# Designing a minibinder against a putative pre-16S rRNA nuclease

How does a helix settle against a surface that is partly greasy and partly charged? Burying hydrocarbon is favorable, but stripping water from a polar group is costly unless a partner replaces it. Our site, on a putative pre-16S rRNA nuclease from unclassified Chloroflexota, poses this problem across strands, loops and nearby helices.

The target sequence: MARGDGESGAVTRLLGVDLGARRIGLAIGDDASGLARGLGVLRRGTLDHDAAALGRLARERSVEVLVVGLPRNTDGTEGPQAVLTRAWGEAIAARLQLALSWRDERWTSQDAEAGLGRPRRGRAGGPPSRAALGRRRAAVDREAARLILQAELQAREEAEARQTSTATVDRPGPAGGPG

The starting binder, 65 residues long: NSDEDEEENERELRKFIARSRRRLQRIQRPFRRAKSLKDLEDVIEKLDLLVEDMERFRKKMKRRQ

A model of the two together, with the target as the first chain:
Amino acid sequence: MARGDGESGAVTRLLGVDLGARRIGLAIGDDASGLARGLGVLRRGTLDHDAAALGRLARERSVEVLVVGLPRNTDGTEGPQAVLTRAWGEAIAARLQLALSWRDERWTSQDAEAGLGRPRRGRAGGPPSRAALGRRRAAVDREAARLILQAELQAREEAEARQTSTATVDRPGPAGGPG
Amino acid sequence: NSDEDEEENERELRKFIARSRRRLQRIQRPFRRAKSLKDLEDVIEKLDLLVEDMERFRKKMKRRQ
């Protein structure tokens, strides 16, 4: 039965997360555009609180995949923070029935901060206010989440391009190795 | 070494342009299928994202010059 279904390849919507000690940076994206946008920042609570907040967002935006950054040490090893992040991500994805993907975030906050430029000075040239520093931290967290999700989307796009190139030769070849 | 840095920047630029062209091509499908105002708004959002991505890249490259 083929009725109005020329739209096979449904669009996948993804939620990117930068899990910090006190805040969760959020980004949204899809594999049709291949691009992510920073969405906002949530204050962390209990696991129940976080799951409820992310669940509302996931339903509202029709999210199917959760992408979580892993906070590795600068030398690439995983420490206690990465273990806690894995536990959190697995619990959230299970509760929300989302597919789960992990991305290395060692340099993501540094890259996000560099992209935002210098912190603004306060009035009369003094140090920034506490409110201004808070806004900058939220912006950094939001941008870090965007970079995490953008990396996942780019990887998916590159994998799709390899498969499409193989399929366009119109011959069954050896199964393409993962790239 | 500024010669190696310049060659790396040129490679990065070529890769970025190729990637951006592919993303623009992918946006064409939802654009061709758009029939409602909601569909058009979705297409506009995707185009806005692409422009934002290009502006970020341009800013990044200019800081290196």
């Amino acid at each position: 039965m083929a009725r109005g279904d020329g739209e096979s390849g449904a669009v996948t919507r993804l939620l990117g997360v930068d899990l910090g000690a006190r805040r969760i940076g959020l980004a949204i994206g899809d594999d049709a555009s291949g691009l992510a946008r920073g969405l906002g920042v949530l204050r962390r609570g209990t696991l129940d609180h976080d799951a409820a907040a992310l669940g509302r967002l996931a339903r509202e935006r029709s999210v199917e995949v959760l992408v979580v950054g892993l906070p590795r040490n600068t030398d690439g090893t995983e420490g206690p923070q990465a273990v806690l992040t894995r536990a959190w991500g697995e619990a959230i994805a299970a509760r929300l029935q989302l597919a789960l993907s992990w991305r290395d975030e060692r340099w993501t906050s540094q890259d996000a901060e560099a992209g935002l430029g210098r912190p603004r000075r306060g009035r009369a040239g003094g140090p920034p206010s506490r409110a201004a520093l808070g806004r900058r931290r939220a912006a950094v967290d939001r941008e870090a989440a965007r970079l995490i999700l953008q990396a996942e989307l780019q990887a998916r796009e590159e994998a799709e391009a390899r498969q499409t190139s193989t399929a366009t030769v119109d011959r069954p070849g050896p199964a393409g190795g993962p790239g | 070494n500024s010669d190696e840095d310049e060659e790396e920047n040129e490679r990065e630029l070529r890769k970025f342009i190729a990637r951006s062209r592919r993303r623009l091509q992918r946006i064409q499908r939802p654009f061709r299928r758009a029939k409602s105002l909601k569909d058009l708004e979705d297409v506009i959002e995707k185009l806005d994202l692409l422009v934002e991505d290009m502006e970020r890249f341009r800013k990044k490259m200019k800081r290196r010059q």

All structures and outcomes here are computed, and none has been confirmed by experiment. Each trial makes one change to the baseline, the best design so far. We begin with a binder that the model cannot place reliably on the target.

## Trial 1: K46S

Note on K46S, in the binder's second helix: predicted binding goes up sharply. The complex now has a credible arrangement, with Ser46 hydrogen bonding to the target's Asp30. Either that bond or the removal of a long, charged lysine could be responsible. K46S enters the baseline.

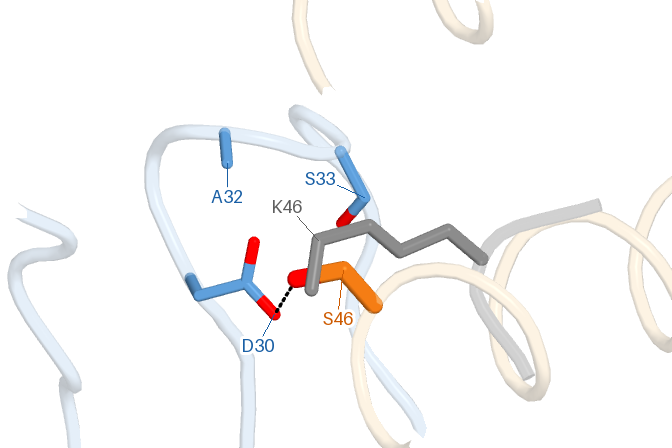
K46S near target Asp30, Ala32 and Ser33, with the old side chain gray, the new one orange and target residues blue. In every panel, a dashed line is a polar contact in that particular model; the text follows the consensus of the predictions, so the two can differ.

## Trial 2: E45F

Against the target, the E45F variant is predicted to outperform the baseline. Glu45, in the second helix, rests against the target's Arg13. Phe45 keeps that contact and extends across Ile28, Gly29 and Asp30, while binder Leu49 also reaches Gly29. A flat, nonpolar ring plausibly covers this patch better than a carboxylate can. E45F is carried forward.

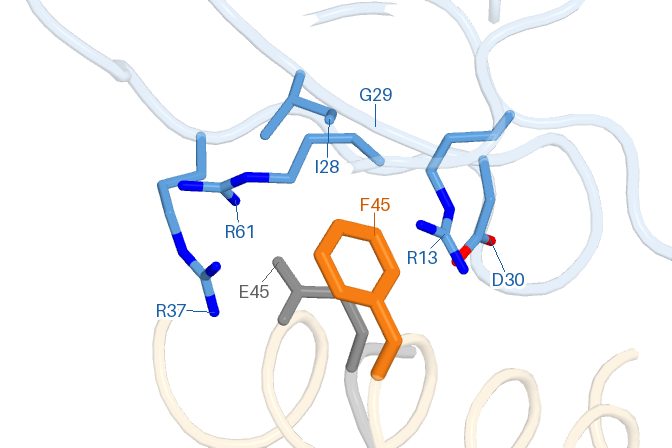
E45F with target Arg13, Ile28, Gly29 and Asp30.

## Trial 3: R23F

In the prediction, R23F appears to compromise binding severely. Arg23, in the first helix, hydrogen bonds to the target backbone at Ser33 and Gly34 and lies against Leu35. With phenylalanine, no dependable complex emerges. The lost bonds and the rigid ring are both possible causes. Arg23 stays.

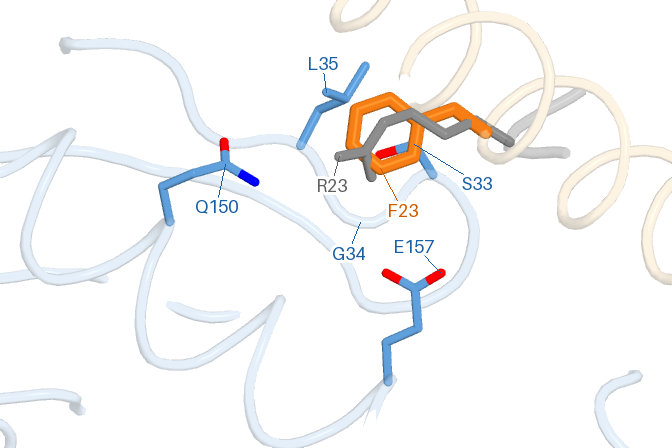
R23F beside target Ser33, Gly34 and Leu35.

## Trial 4: D3E

Note on D3E: predicted binding stays put. Near the start of the first helix, neither acid makes lasting contact with the target, so an extra methylene probably has little to act on. The baseline keeps Asp3.

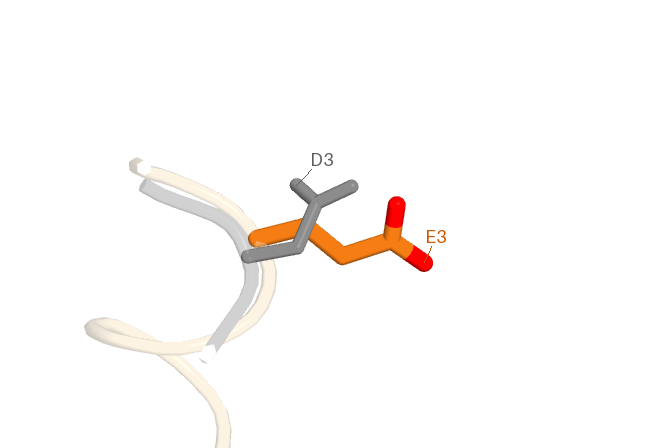
D3E, with the old binder laid onto the new pose and no target residue close enough to draw.

## Trial 5: D53S

The D53S variant is expected to perform on par with the baseline. From the second helix, either side chain touches the target's Leu35, and binder Arg23 now also leans on target Ser33. The negative charge seems dispensable beside a nonpolar partner, but the change is not kept.

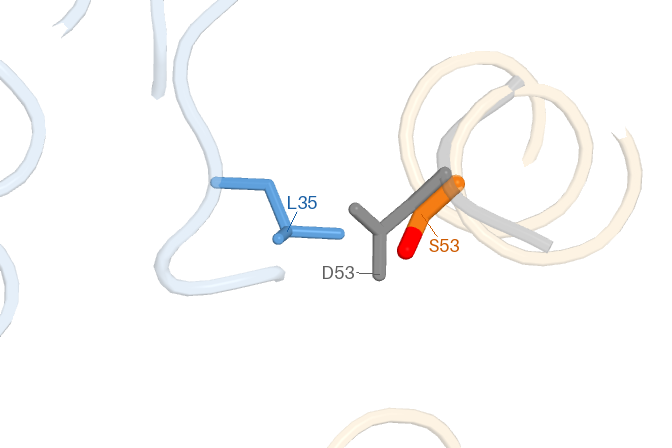
D53S next to target Leu35.

## Trial 6: Q25A

As modelled, Q25A appears to be neutral. Neither glutamine nor alanine at this first-helix position engages the target consistently. Alanine generally favors helices, but no benefit shows here, and Gln25 remains.

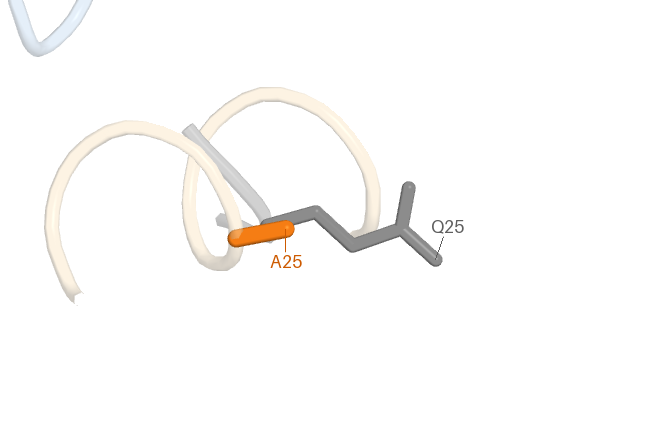
Q25A, with no target residue near enough to be shown.

## Trial 7: R33A

Note on R33A: computed binding holds steady. The binder's Arg33, in the first helix, only grazes the target loop at Ser8 and Gly9, and alanine still brushes Gly9. Such glancing contact apparently contributes little. The baseline is unchanged.

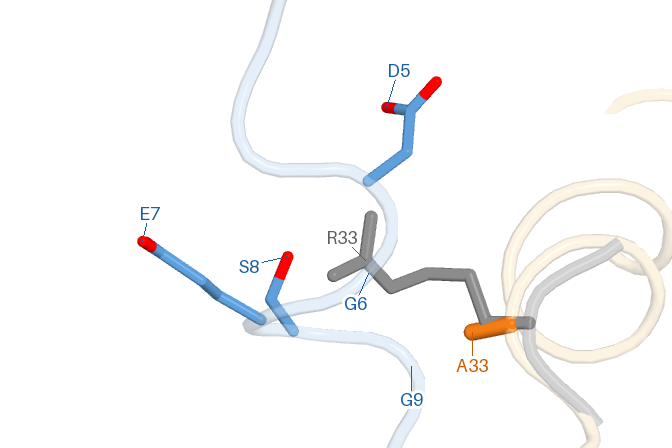
R33A by the target loop containing Ser8 and Gly9.

## Trial 8: S46A

Against the target, the S46A variant is predicted to match the baseline. Alanine gives up the hydrogen bond to target Asp30 and only skims Asp30, Ala32 and Ser33; binder Leu49 also loses touch with Gly29.

This helps us interpret the first trial. Since the hydroxyl is expendable, the gain there probably comes from removing lysine's bulk or charge. We keep Ser46.

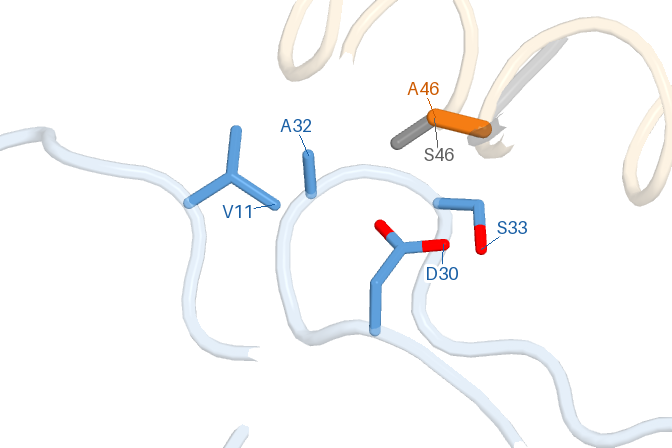
S46A among target Val11, Asp30, Ala32 and Ser33.

## Trial 9: R33Q

In the model, R33Q appears to leave binding where it is. Unlike the grazing arginine, glutamine settles against the target's Gly9 and hydrogen bonds to its backbone. A bond at the edge of an interface may merely replace one to water, which would explain why Arg, Ala and Gln fare alike. Arg33 stays.

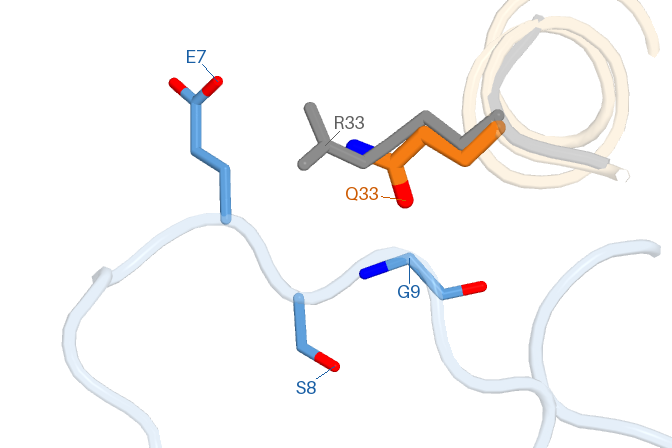
R33Q near target Glu7, Ser8 and Gly9.

## Trial 10: D42W

Note on D42W: predicted binding goes down steeply. Asp42, in the second helix, touches the target's Val11 and forms a salt bridge with Arg13. Tryptophan lies against Arg13 and Ser62 but cannot supply that charge pairing.

The effects spread: binder Phe45 loses target Gly29 and Asp30, and Leu49 loses Gly29, although Arg23 gains contact with Ser33. Both the missing charge and a shift forced by the large ring may contribute. Asp42 is retained.

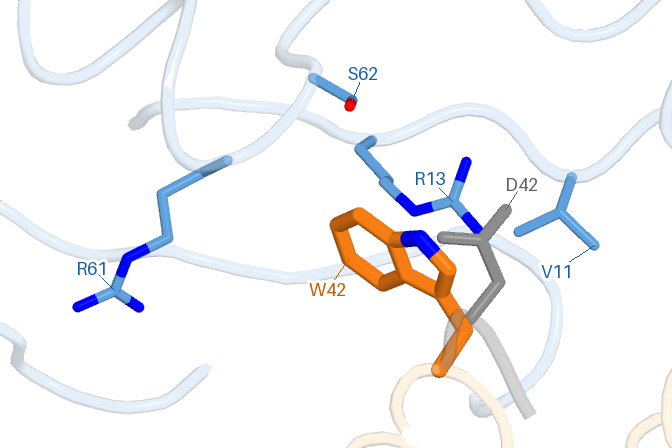
D42W with target Val11, Arg13 and Ser62.

## Trial 11: I27L

The I27L variant is predicted to perform worse than the baseline. Ile27, in the first helix, fits against the target's Ala32 and Ser33. Leucine keeps only Ala32, and binder Arg26 loses its salt bridge to target Glu160. These isomers differ in where they branch, so shape seems to matter beyond hydrophobicity. Ile27 stays.

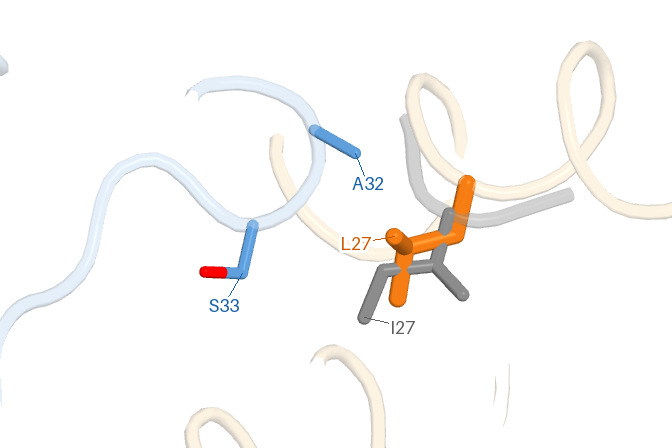
I27L against target Ala32 and Ser33.

## Trial 12: I27K

By the computation, I27K appears to undermine binding badly. Isoleucine's fit against target Ala32 and Ser33 gives way to a complex too uncertain to interpret. Lysine lacks the branched shape and probably brings a charge where little can compensate for it. The change is dropped.

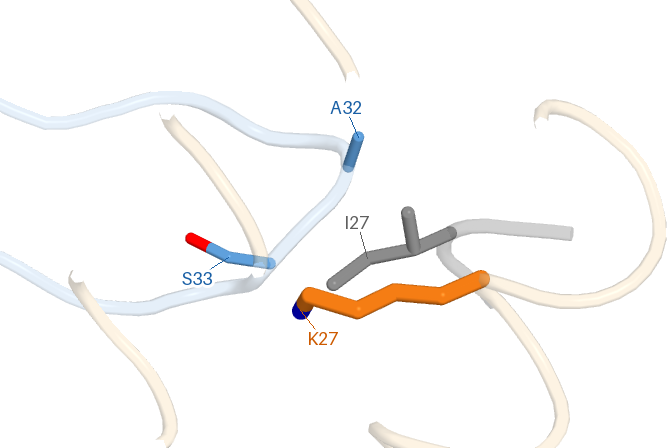
I27K alongside target Ala32 and Ser33.

## Trial 13: F45Y

Note on F45Y: expected binding falls a long way. Tyrosine keeps phenylalanine's contacts with target Arg13 and Ile28 but loses Gly29 and Asp30, while binder Arg23 picks up Ser33. The only addition is a hydroxyl, which may lack room or a partner and so displace the ring. Phe45 remains.

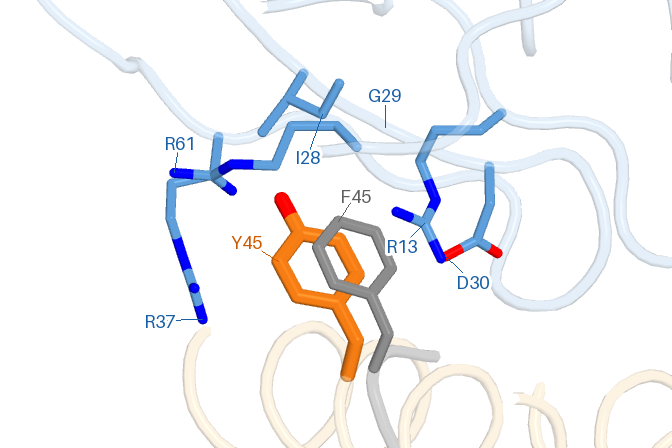
F45Y by target Arg13, Ile28, Gly29 and Asp30.

## Trial 14: R23Y

Against the target, the R23Y variant is predicted to perform far below the baseline. Tyrosine touches target Ser33 and Leu35 but makes none of arginine's backbone hydrogen bonds. Across the binder, Asp42 loses target Val11 and Phe45 loses Asp30. Together with R23F, this suggests that a ring here disturbs how the binder sits. We keep Arg23.

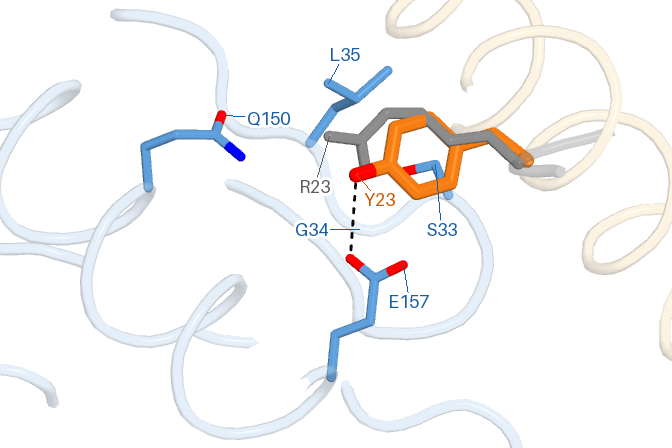
R23Y near target Ser33, Gly34 and Leu35.

## Trial 15: L49Y

In the prediction, L49Y appears to weaken binding greatly. Leu49, in the second helix, nestles among the target's Gly29, Leu35 and Arg37. With tyrosine, the binder has no trustworthy placement. A longer, polar-tipped ring may simply not fit there, though we have no contacts to check this against. Leu49 stays.

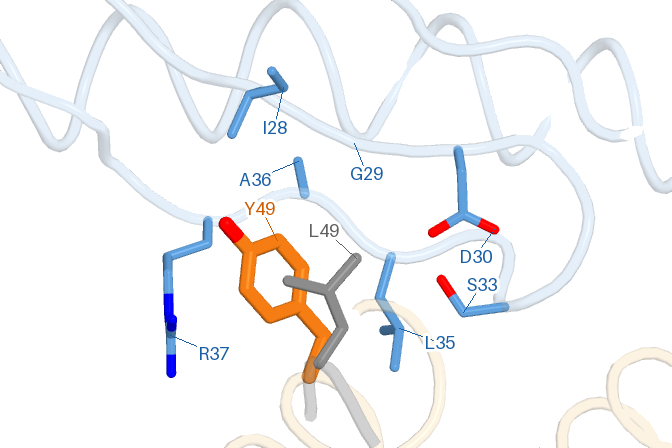
L49Y amid target Gly29, Leu35 and Arg37.

## Trial 16: F45L

Note on F45L: modelled binding goes down. Leucine holds on to target Arg13 but leaves Ile28, Gly29 and Asp30, and binder Leu49 slips off Gly29. A new salt bridge from binder Asp48 to target Arg37 does not make up the difference. Leucine is nonpolar but evidently lacks the ring's reach, so Phe45 is retained.

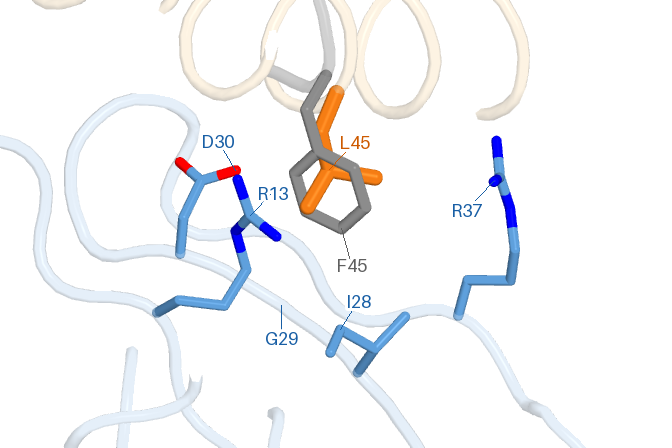
F45L with target Arg13, Ile28, Gly29, Asp30 and Arg37.

## Trial 17: R23V

The R23V variant is predicted to perform about as well as the baseline. Valine touches target Ser33 and Leu35 without arginine's backbone hydrogen bonds, and binder Arg56 now rests against target Arg146.

Losing those bonds therefore cannot by itself explain the aromatic results. More likely, the position accepts a flexible or compact side chain but cannot accommodate a broad ring. The change is not adopted.

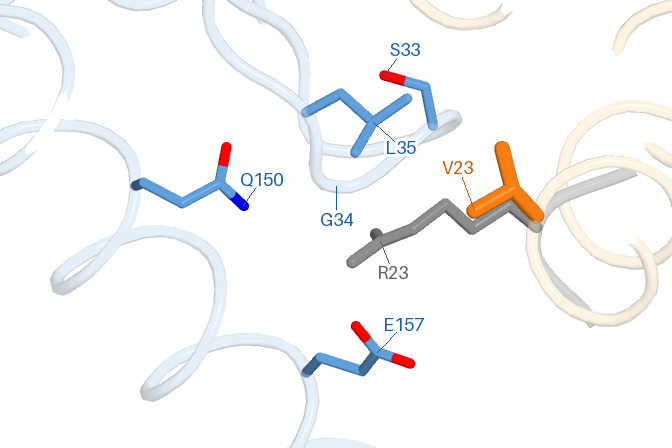
R23V beside target Ser33, Gly34 and Leu35.

## The resulting design

The best design overall carries K46S and E45F. Its predicted binding is far better than that of the starting binder, and its interface is modelled with confidence.

Its sequence: NSDEDEEENERELRKFIARSRRRLQRIQRPFRRAKSLKDLEDVIFSLDLLVEDMERFRKKMKRRQ

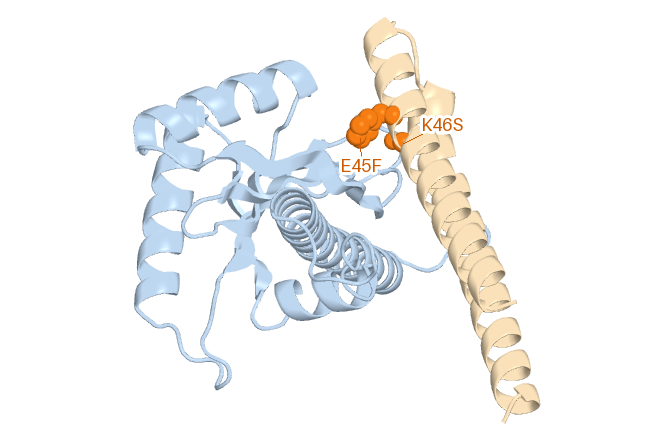
The final complex, with the target pale blue, the binder pale orange and the side chains changed by K46S and E45F as orange spheres.

## What this target wants

The predictions favor a close fit around the target's stretch from Ile28 to Arg37. On the binder's second helix, position 45 prefers phenylalanine to glutamate, leucine or tyrosine. Position 46 wants a small residue, serine or alanine, in place of lysine. Leu49 and Asp42, which pairs with target Arg13, are worth keeping, although each is compared only with one bulky aromatic.

On the first helix, the predictions favor isoleucine at 27 over leucine and especially lysine, and arginine or valine at 23. The changes tried at binder positions 3, 25, 33 and 53 make little difference. Salt bridges from binder Arg26 to target Glu160 and from Glu52 to Arg37 appear in the model, but neither is tested directly.

What the predictions most consistently disfavor is excess bulk in the interface: rings at 23, tryptophan at 42, tyrosine at 45 or 49, and lysine at 46. A side chain's fit seems to count for more here than an extra hydrogen bond.